Scientist: A glutamate stands out on the target, sitting on a helix where the nanobody's positive side chains converge. The target is a NERD domain-containing protein from Heimdallarchaeum.

Its sequence is: MEIDKVSKFILNRLKNGLTNESNLLHELNKAKLNTILMKSNMSIERFYSDVIFTEKERGSLLCNLLFHCSNPDLVLNNINWKDFEIIVSSAFDYSGYSTLHNYRIKTENKSNIEIDVIAFKFPFLFLIDCKYHKKSPPSYYSKAAVLQKKRLDYLIEVFPEIYSDLITRLGLPVRNVVKLIALVVSWKNVPIKISDGVPIVPLFKLSSFLKEIDEFEDEIYKFSFSISYSTSAIS

The starting nanobody is: DVQLQASGGGSVQAGGSLRLSCVASQNILIFRFMGWYRQVPGSQRERVALIQGGSTSYAGSVEGRFTISRDNAKNSIYLQMNNLKPEDSAVYYCRAKGRGDYWGQGTQVTVSS

Backbone model:
Amino acid sequence: MEIDKVSKFILNRLKNGLTNESNLLHELNKAKLNTILMKSNMSIERFYSDVIFTEKERGSLLCNLLFHCSNPDLVLNNINWKDFEIIVSSAFDYSGYSTLHNYRIKTENKSNIEIDVIAFKFPFLFLIDCKYHKKSPPSYYSKAAVLQKKRLDYLIEVFPEIYSDLITRLGLPVRNVVKLIALVVSWKNVPIKISDGVPIVPLFKLSSFLKEIDEFEDEIYKFSFSISYSTSAIS
Amino acid sequence: DVQLQASGGGSVQAGGSLRLSCVASQNILIFRFMGWYRQVPGSQRERVALIQGGSTSYAGSVEGRFTISRDNAKNSIYLQMNNLKPEDSAVYYCRAKGRGDYWGQGTQVTVSS
Repeated sequence: MEIDKVSKFILNRLKNGLTNESNLLHELNKAKLNTILMKSNMSIERFYSDVIFTEKERGSLLCNLLFHCSNPDLVLNNINWKDFEIIVSSAFDYSGYSTLHNYRIKTENKSNIEIDVIAFKFPFLFLIDCKYHKKSPPSYYSKAAVLQKKRLDYLIEVFPEIYSDLITRLGLPVRNVVKLIALVVSWKNVPIKISDGVPIVPLFKLSSFLKEIDEFEDEIYKFSFSISYSTSAIS
Repeated sequence: DVQLQASGGGSVQAGGSLRLSCVASQNILIFRFMGWYRQVPGSQRERVALIQGGSTSYAGSVEGRFTISRDNAKNSIYLQMNNLKPEDSAVYYCRAKGRGDYWGQGTQVTVSS
């Protein structure tokens, strides 16, 4: 099965920085193209320009392409792991989250721990591991959940050292309770699983998972963190 | 070397309260954090609550029911445990981490239904 023409047209634009408007325009489903552009907050004029898209624009286009194309598996074969991370970041952004990708935990003791995507919408701070491999044994995701839980555990221990950075870059509150959750987002469209308290959520079910997170609350490992810059009852 | 002495465990009916204490042999201000962990036989030790400078944090399963606090003059931390559930039954360990990583001997908490 071949990749559809609208998908190929968008992927070529992202690859080459320019679009070819020749004979392909007569064969394109223009309504489908316009829908994807509208959902991505991209004007037709900007899409047809010769500008290099920002990472956010690229992620937005790819995310909406995957949700509206005829065969998303064929589209996924034309992207890499870096693209998958910005797609996941955009999916969180569409759910109202502030995001950072490739977040390196910086402490006084230096750390080599990096989080693929970190996403915040009060009261939730998600640490997301992105798994884009098409063929994976069943243990692949449970191992990813274990590793992501370990990254969460490290972040919990150093959270006061990085909190001011997260306020600035993600908009965390100066005073309030924030709930820290480890998450694995998969390419493979399988049922949502909770492994050792860590949700494993396919990209295509991410929006519904986030809307209905209270239905999973008792199964999810989470850690609530309270910070106060004024006098507090903590003693 | 730092020694941590945990106490205050015991048996209580569901809905009851207990207060755990952990006394350090040294000034607790030298630690990056102190906290309470718990372990049920056959399971890994789990984080319950931390106190880190002026910040506190809690596992979701105990939030709103447990309160960690500190008394610098007594070199002690405490865990006030309210509305206890059978699921809270475990050996509770205090921990202090700074240059070293120190653990107390544990104190048993048993909550009957």

What surrounds that glutamate?

Colleague: The structures and outcomes here are all computed, so every verdict on binding is a prediction from a scored model, not a measurement. Numbering runs sequentially along each chain, and residues numbered above 150 belong to the target. The glutamate, Glu157, forms salt bridges with the binder's Arg47, Arg95 and Lys97. Nearby, the binder's CDR2 pairs backbone to backbone with a target strand that includes Phe223 and Phe225.

Scientist: The binder's Phe33, in CDR1, rests against Glu157. What does Phe33Tyr do?

Colleague: It is far inferior by the score, and no reliable pose emerges. Tyrosine adds only a hydroxyl, so perhaps there is no room for one here.

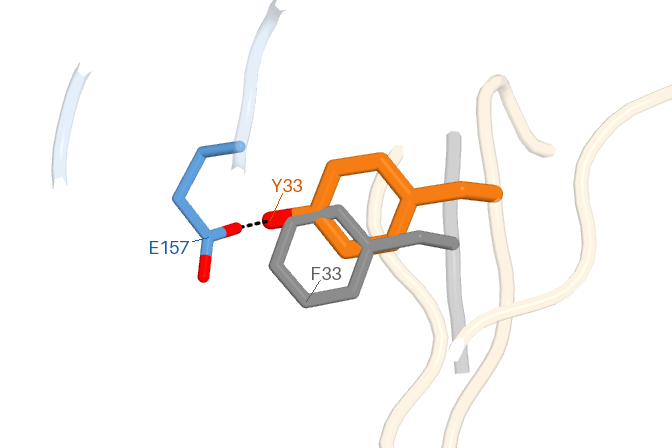
Phe33Tyr beside target Glu157, with the old side chain gray, the new one orange and target residues blue. Here and below, any dashes link polar atoms that lie close in one sampled model; the description keeps to bonds found in a majority of the models.

Scientist: What about Phe33Tyr + Ile51Tyr + Gln52Asn? In CDR2, Ile51 has no lasting contact, while Gln52 hydrogen-bonds to the Glu157 backbone and leans on Pro160.

Colleague: The set is predicted to weaken binding sharply, again leaving the pose uncertain. Phe33Tyr alone does that, so we learn little about the other edits.

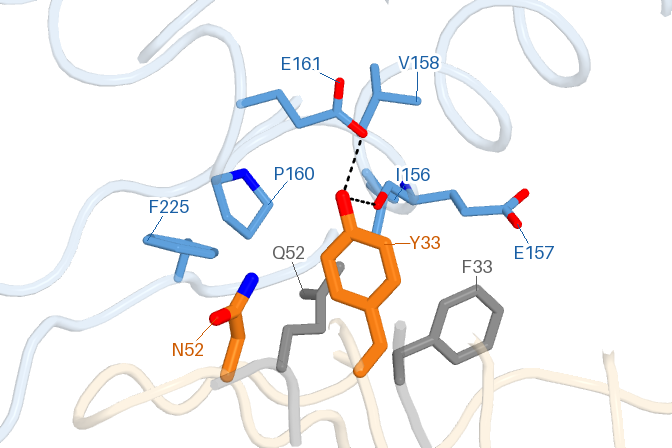
Gln52Asn and Phe33Tyr near target Glu157, Val158 and Pro160.

Scientist: Take Arg32Lys + Ser55Ala + Ser57Ile. Arg32 in CDR1 only grazes the target. In CDR2, both serines touch Phe225, and Ser57 also meets Phe223.

Colleague: That is inferior by the score. Ala55 reaches Ile227, and Ile57 meets Phe159, Pro160, Phe225 and Ile227. But the pose moves, costing Gln52 and Gly60 their hydrogen bonds and Lys97 its salt bridge. Those losses may outweigh the new packing.

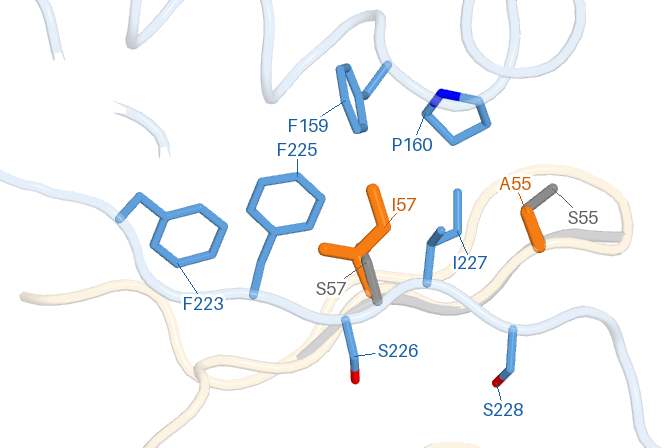
Ser57Ile and Ser55Ala near target Phe159, Phe225 and Ile227, with the old binder laid onto the new pose.

Scientist: The binder's Thr56 and Tyr58 pair through their backbones with Ser226 and Ser224. How does Thr56Leu + Tyr58Asn fare?

Colleague: Binding is predicted to weaken. Leu56 lands on Tyr163 and Tyr229, and Asn58 on Phe225. The pairing slips so that Ala59 and Ser61 take over those target serines, and Ser57 loses its packing. Side chains can apparently set the register even where the bonds are backbone ones.

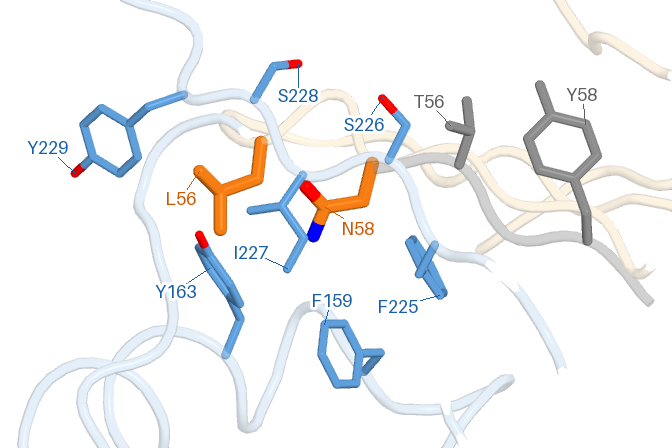
Tyr58Asn and Thr56Leu near target Tyr163, Phe225 and Tyr229, with the old binder laid onto the new pose.

Scientist: Leu50, in CDR2, lies against the target's Phe223. And Leu50Asp?

Colleague: By the score it is far inferior, with no dependable pose. A carboxylate beside that ring would probably shed water without finding a partner.

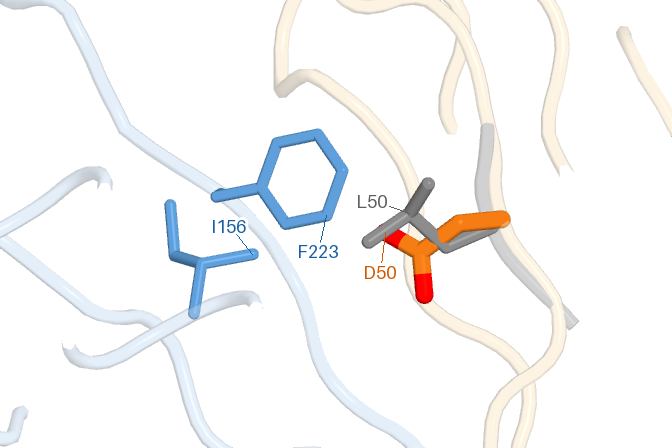
Leu50Asp near target Ile156 and Phe223, with the variant laid onto the earlier design's pose.

Scientist: Consider Ser55Ile + Thr56Tyr, replacing the serine on Phe225 and the threonine paired with Ser226.

Colleague: The score is about level, so the starting design remains the incumbent. Ile55 contacts Phe159, Pro160 and Ile227, while Tyr56 keeps the backbone bond and touches Ser228. Lys97 loses its salt bridge, so gains and losses may cancel.

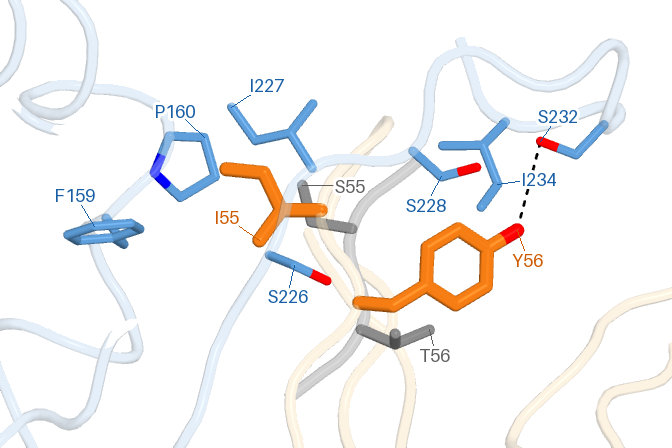
Ser55Ile and Thr56Tyr near target Phe159, Pro160, Ser226 and Ile227.

Scientist: Phe33Lys puts a positive charge where the ring rests on Glu157. What happens?

Colleague: It is predicted to weaken binding greatly, and the model cannot place the binder with confidence. Glu157 already has positive partners, so another may only crowd them. Taken with the tyrosine result, this suggests a snug spot for a plain nonpolar ring.

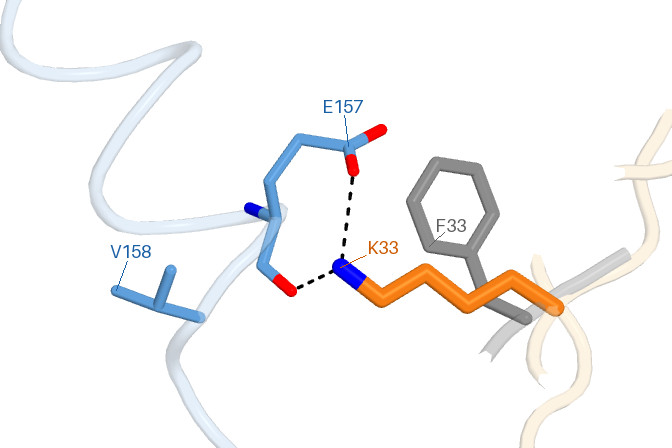
Phe33Lys beside target Glu157 and Val158.

Scientist: What about Ser55Phe alone, at the serine touching Phe225?

Colleague: That is far superior by the score and becomes the incumbent. Phe55 nestles among Phe159, Pro160, Tyr163 and Ile227. Arg32 gains a salt bridge to Glu161, while Lys97 loses its own to Glu157. The ring likely covers a hydrophobic patch that serine leaves exposed.

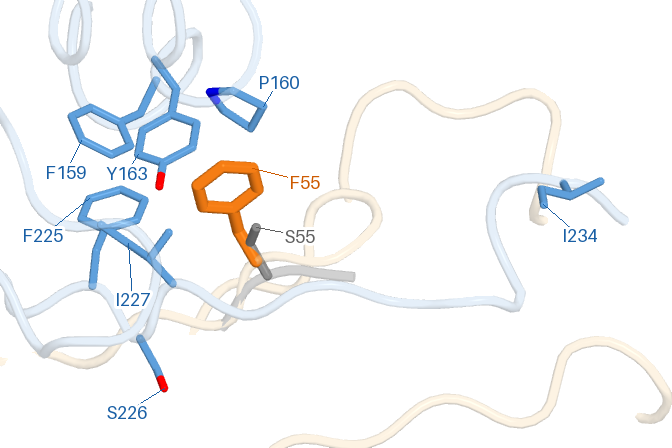
Ser55Phe among target Phe159, Pro160, Tyr163 and Ile227.

Scientist: On that incumbent, take Gly54Glu + Ala59Leu, both in CDR2. Gly54 brushes Ser226 and Ser228, and Ala59 sits on Phe223.

Colleague: Together they are predicted to strengthen binding, and both carry forward. Glu54 bonds backbone to backbone with Ser228, extending the pairing, and Leu59 spans Tyr221 and Phe223. Either could account for the gain.

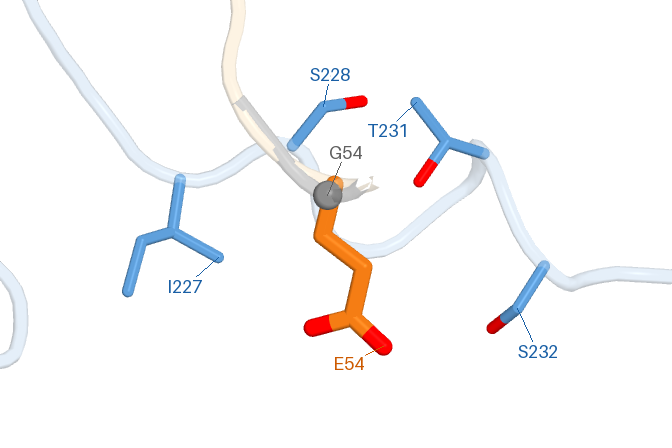
Gly54Glu near target Ile227 and Ser228.

Scientist: How about Arg32Lys + Leu50Asn + Phe55Val? Arg32 bridges to Glu161, Leu50 now only skims Ile156 and Phe223, and Phe55 fills the hydrophobic patch.

Colleague: This is inferior to the incumbent by the score. Lys32 keeps the bridge and Asn50 skims Ile156, but Val55 reaches only Pro160 and Phe225. Losing the ring is a plausible cause, though a polar residue at 50 may also cost something.

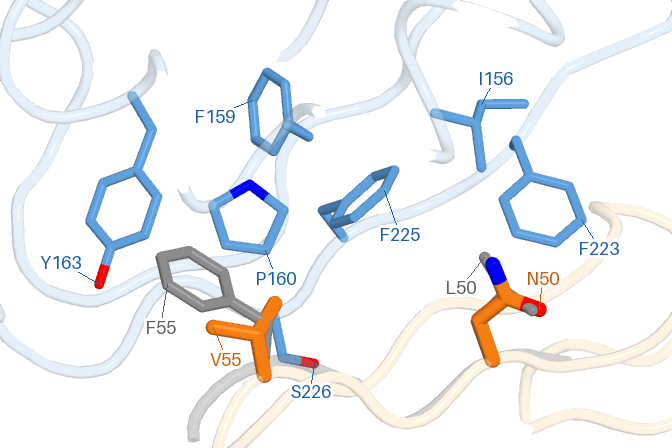
Phe55Val and Leu50Asn near target Ile156, Pro160, Phe223 and Phe225.

Scientist: Neither Ile30 in CDR1 nor Gly53 in CDR2 makes steady contact. What comes of Ile30Asp + Gly53Asp?

Colleague: The score hardly moves, and the incumbent stays. Neither aspartate engages the target, which probably explains why the charges are tolerated.

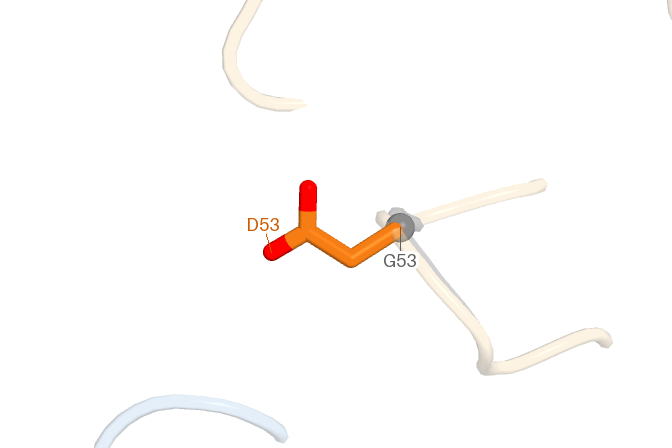
Gly53Asp, with no target residue close enough to draw.

Scientist: And Glu54Ser, where the binder's backbone bonds to Ser228?

Colleague: Predicted binding is essentially unchanged, and Glu54 stays. Serine makes the same bond, so the glutamate's charge seems dispensable.

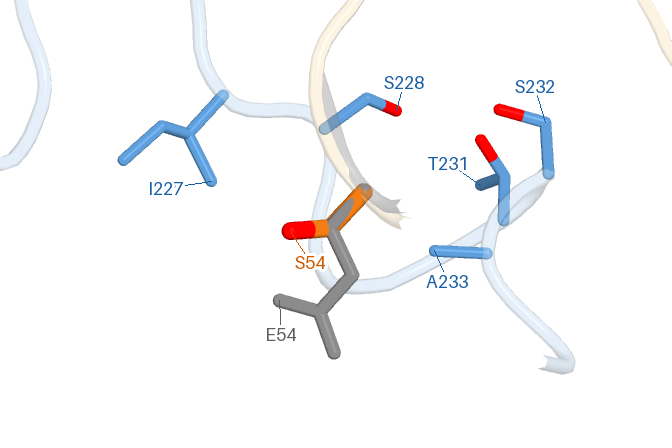
Glu54Ser near target Ile227 and Ser228.

Scientist: Take Phe55Leu + Leu59Asp. Phe55 sits among Phe159, Pro160, Tyr163 and Ile227, and Leu59 covers Tyr221 and Phe223.

Colleague: The pair is predicted to weaken binding substantially, even though Lys97 regains its salt bridge. Leu55 keeps much of the packing and adds Phe225, but misses Tyr163. Asp59 loses Tyr221 and sets a charge against Phe223. Both look costly, and this step cannot separate them.

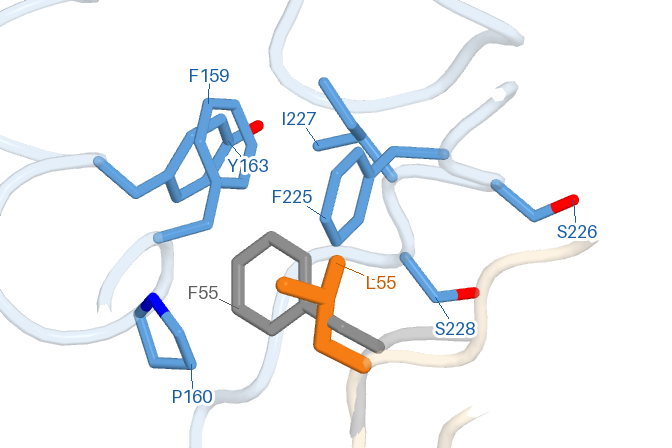
Phe55Leu near target Phe159, Tyr163, Phe225 and Ile227.

Scientist: What of Arg32Lys + Gln52Tyr + Ser57Phe? Arg32 bridges to Glu161, Gln52 touches Pro160 and bonds to the Ile156 and Glu157 backbones, and Ser57 meets Phe223 and Phe225.

Colleague: It is superior by the score, and all three edits carry forward. Lys32 holds the bridge. Tyr52 keeps the Glu157 bond and lies along Glu157, Val158 and Pro160. Phe57 reaches Ile156, Phe159, Leu180 and Phe225, and Phe55 now touches Phe225 too. The rings probably bury more nonpolar surface while preserving the strand pairing, but no single edit can take the credit.

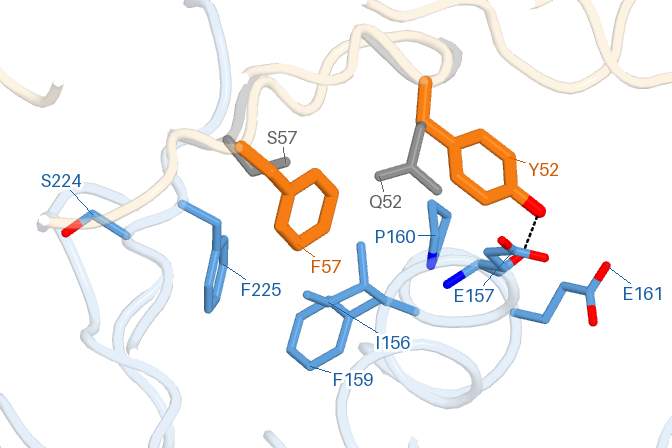
Gln52Tyr and Ser57Phe near target Ile156, Glu157, Phe159, Pro160 and Phe225.

Scientist: Which design is best overall?

Colleague: That one, with Arg32Lys + Gln52Tyr + Gly54Glu + Ser55Phe + Ser57Phe + Ala59Leu. It is far superior to the start by the score, and its interface is modelled with confidence.

Its sequence is: DVQLQASGGGSVQAGGSLRLSCVASQNILIFKFMGWYRQVPGSQRERVALIYGEFTFYLGSVEGRFTISRDNAKNSIYLQMNNLKPEDSAVYYCRAKGRGDYWGQGTQVTVSS

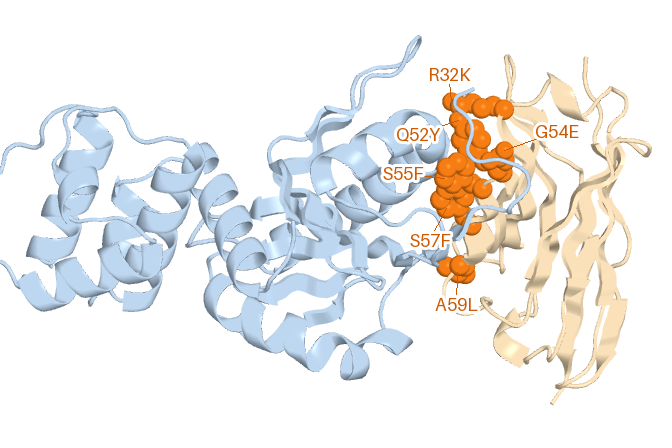
The whole final complex, with the target pale blue, the binder pale orange and side chains that differ from the start as orange spheres.

Scientist: So what does this target want from a binder?

Colleague: The predictions favor a paired strand carrying hydrophobic side chains. Binder positions 54, 56, 58 and 60 bond through their backbones to the target's Ser228, Ser226, Ser224 and Lys222. Between them, phenylalanine at 55 has the clearest support, while Phe57, Leu59 and nearby Tyr52 are favored as parts of combined edits. Around the target's Glu157, the models keep Phe33, Arg47 and Arg95, with lysine or arginine at 32 facing Glu161. Positions 30 and 53 tolerate aspartate, and 54 accepts glutamate or serine.

The predictions argue against tyrosine or lysine at 33 and aspartate at 50. Less certainly, they disfavor aspartate at 59, a smaller residue at 55, and edits that shift the strand's register.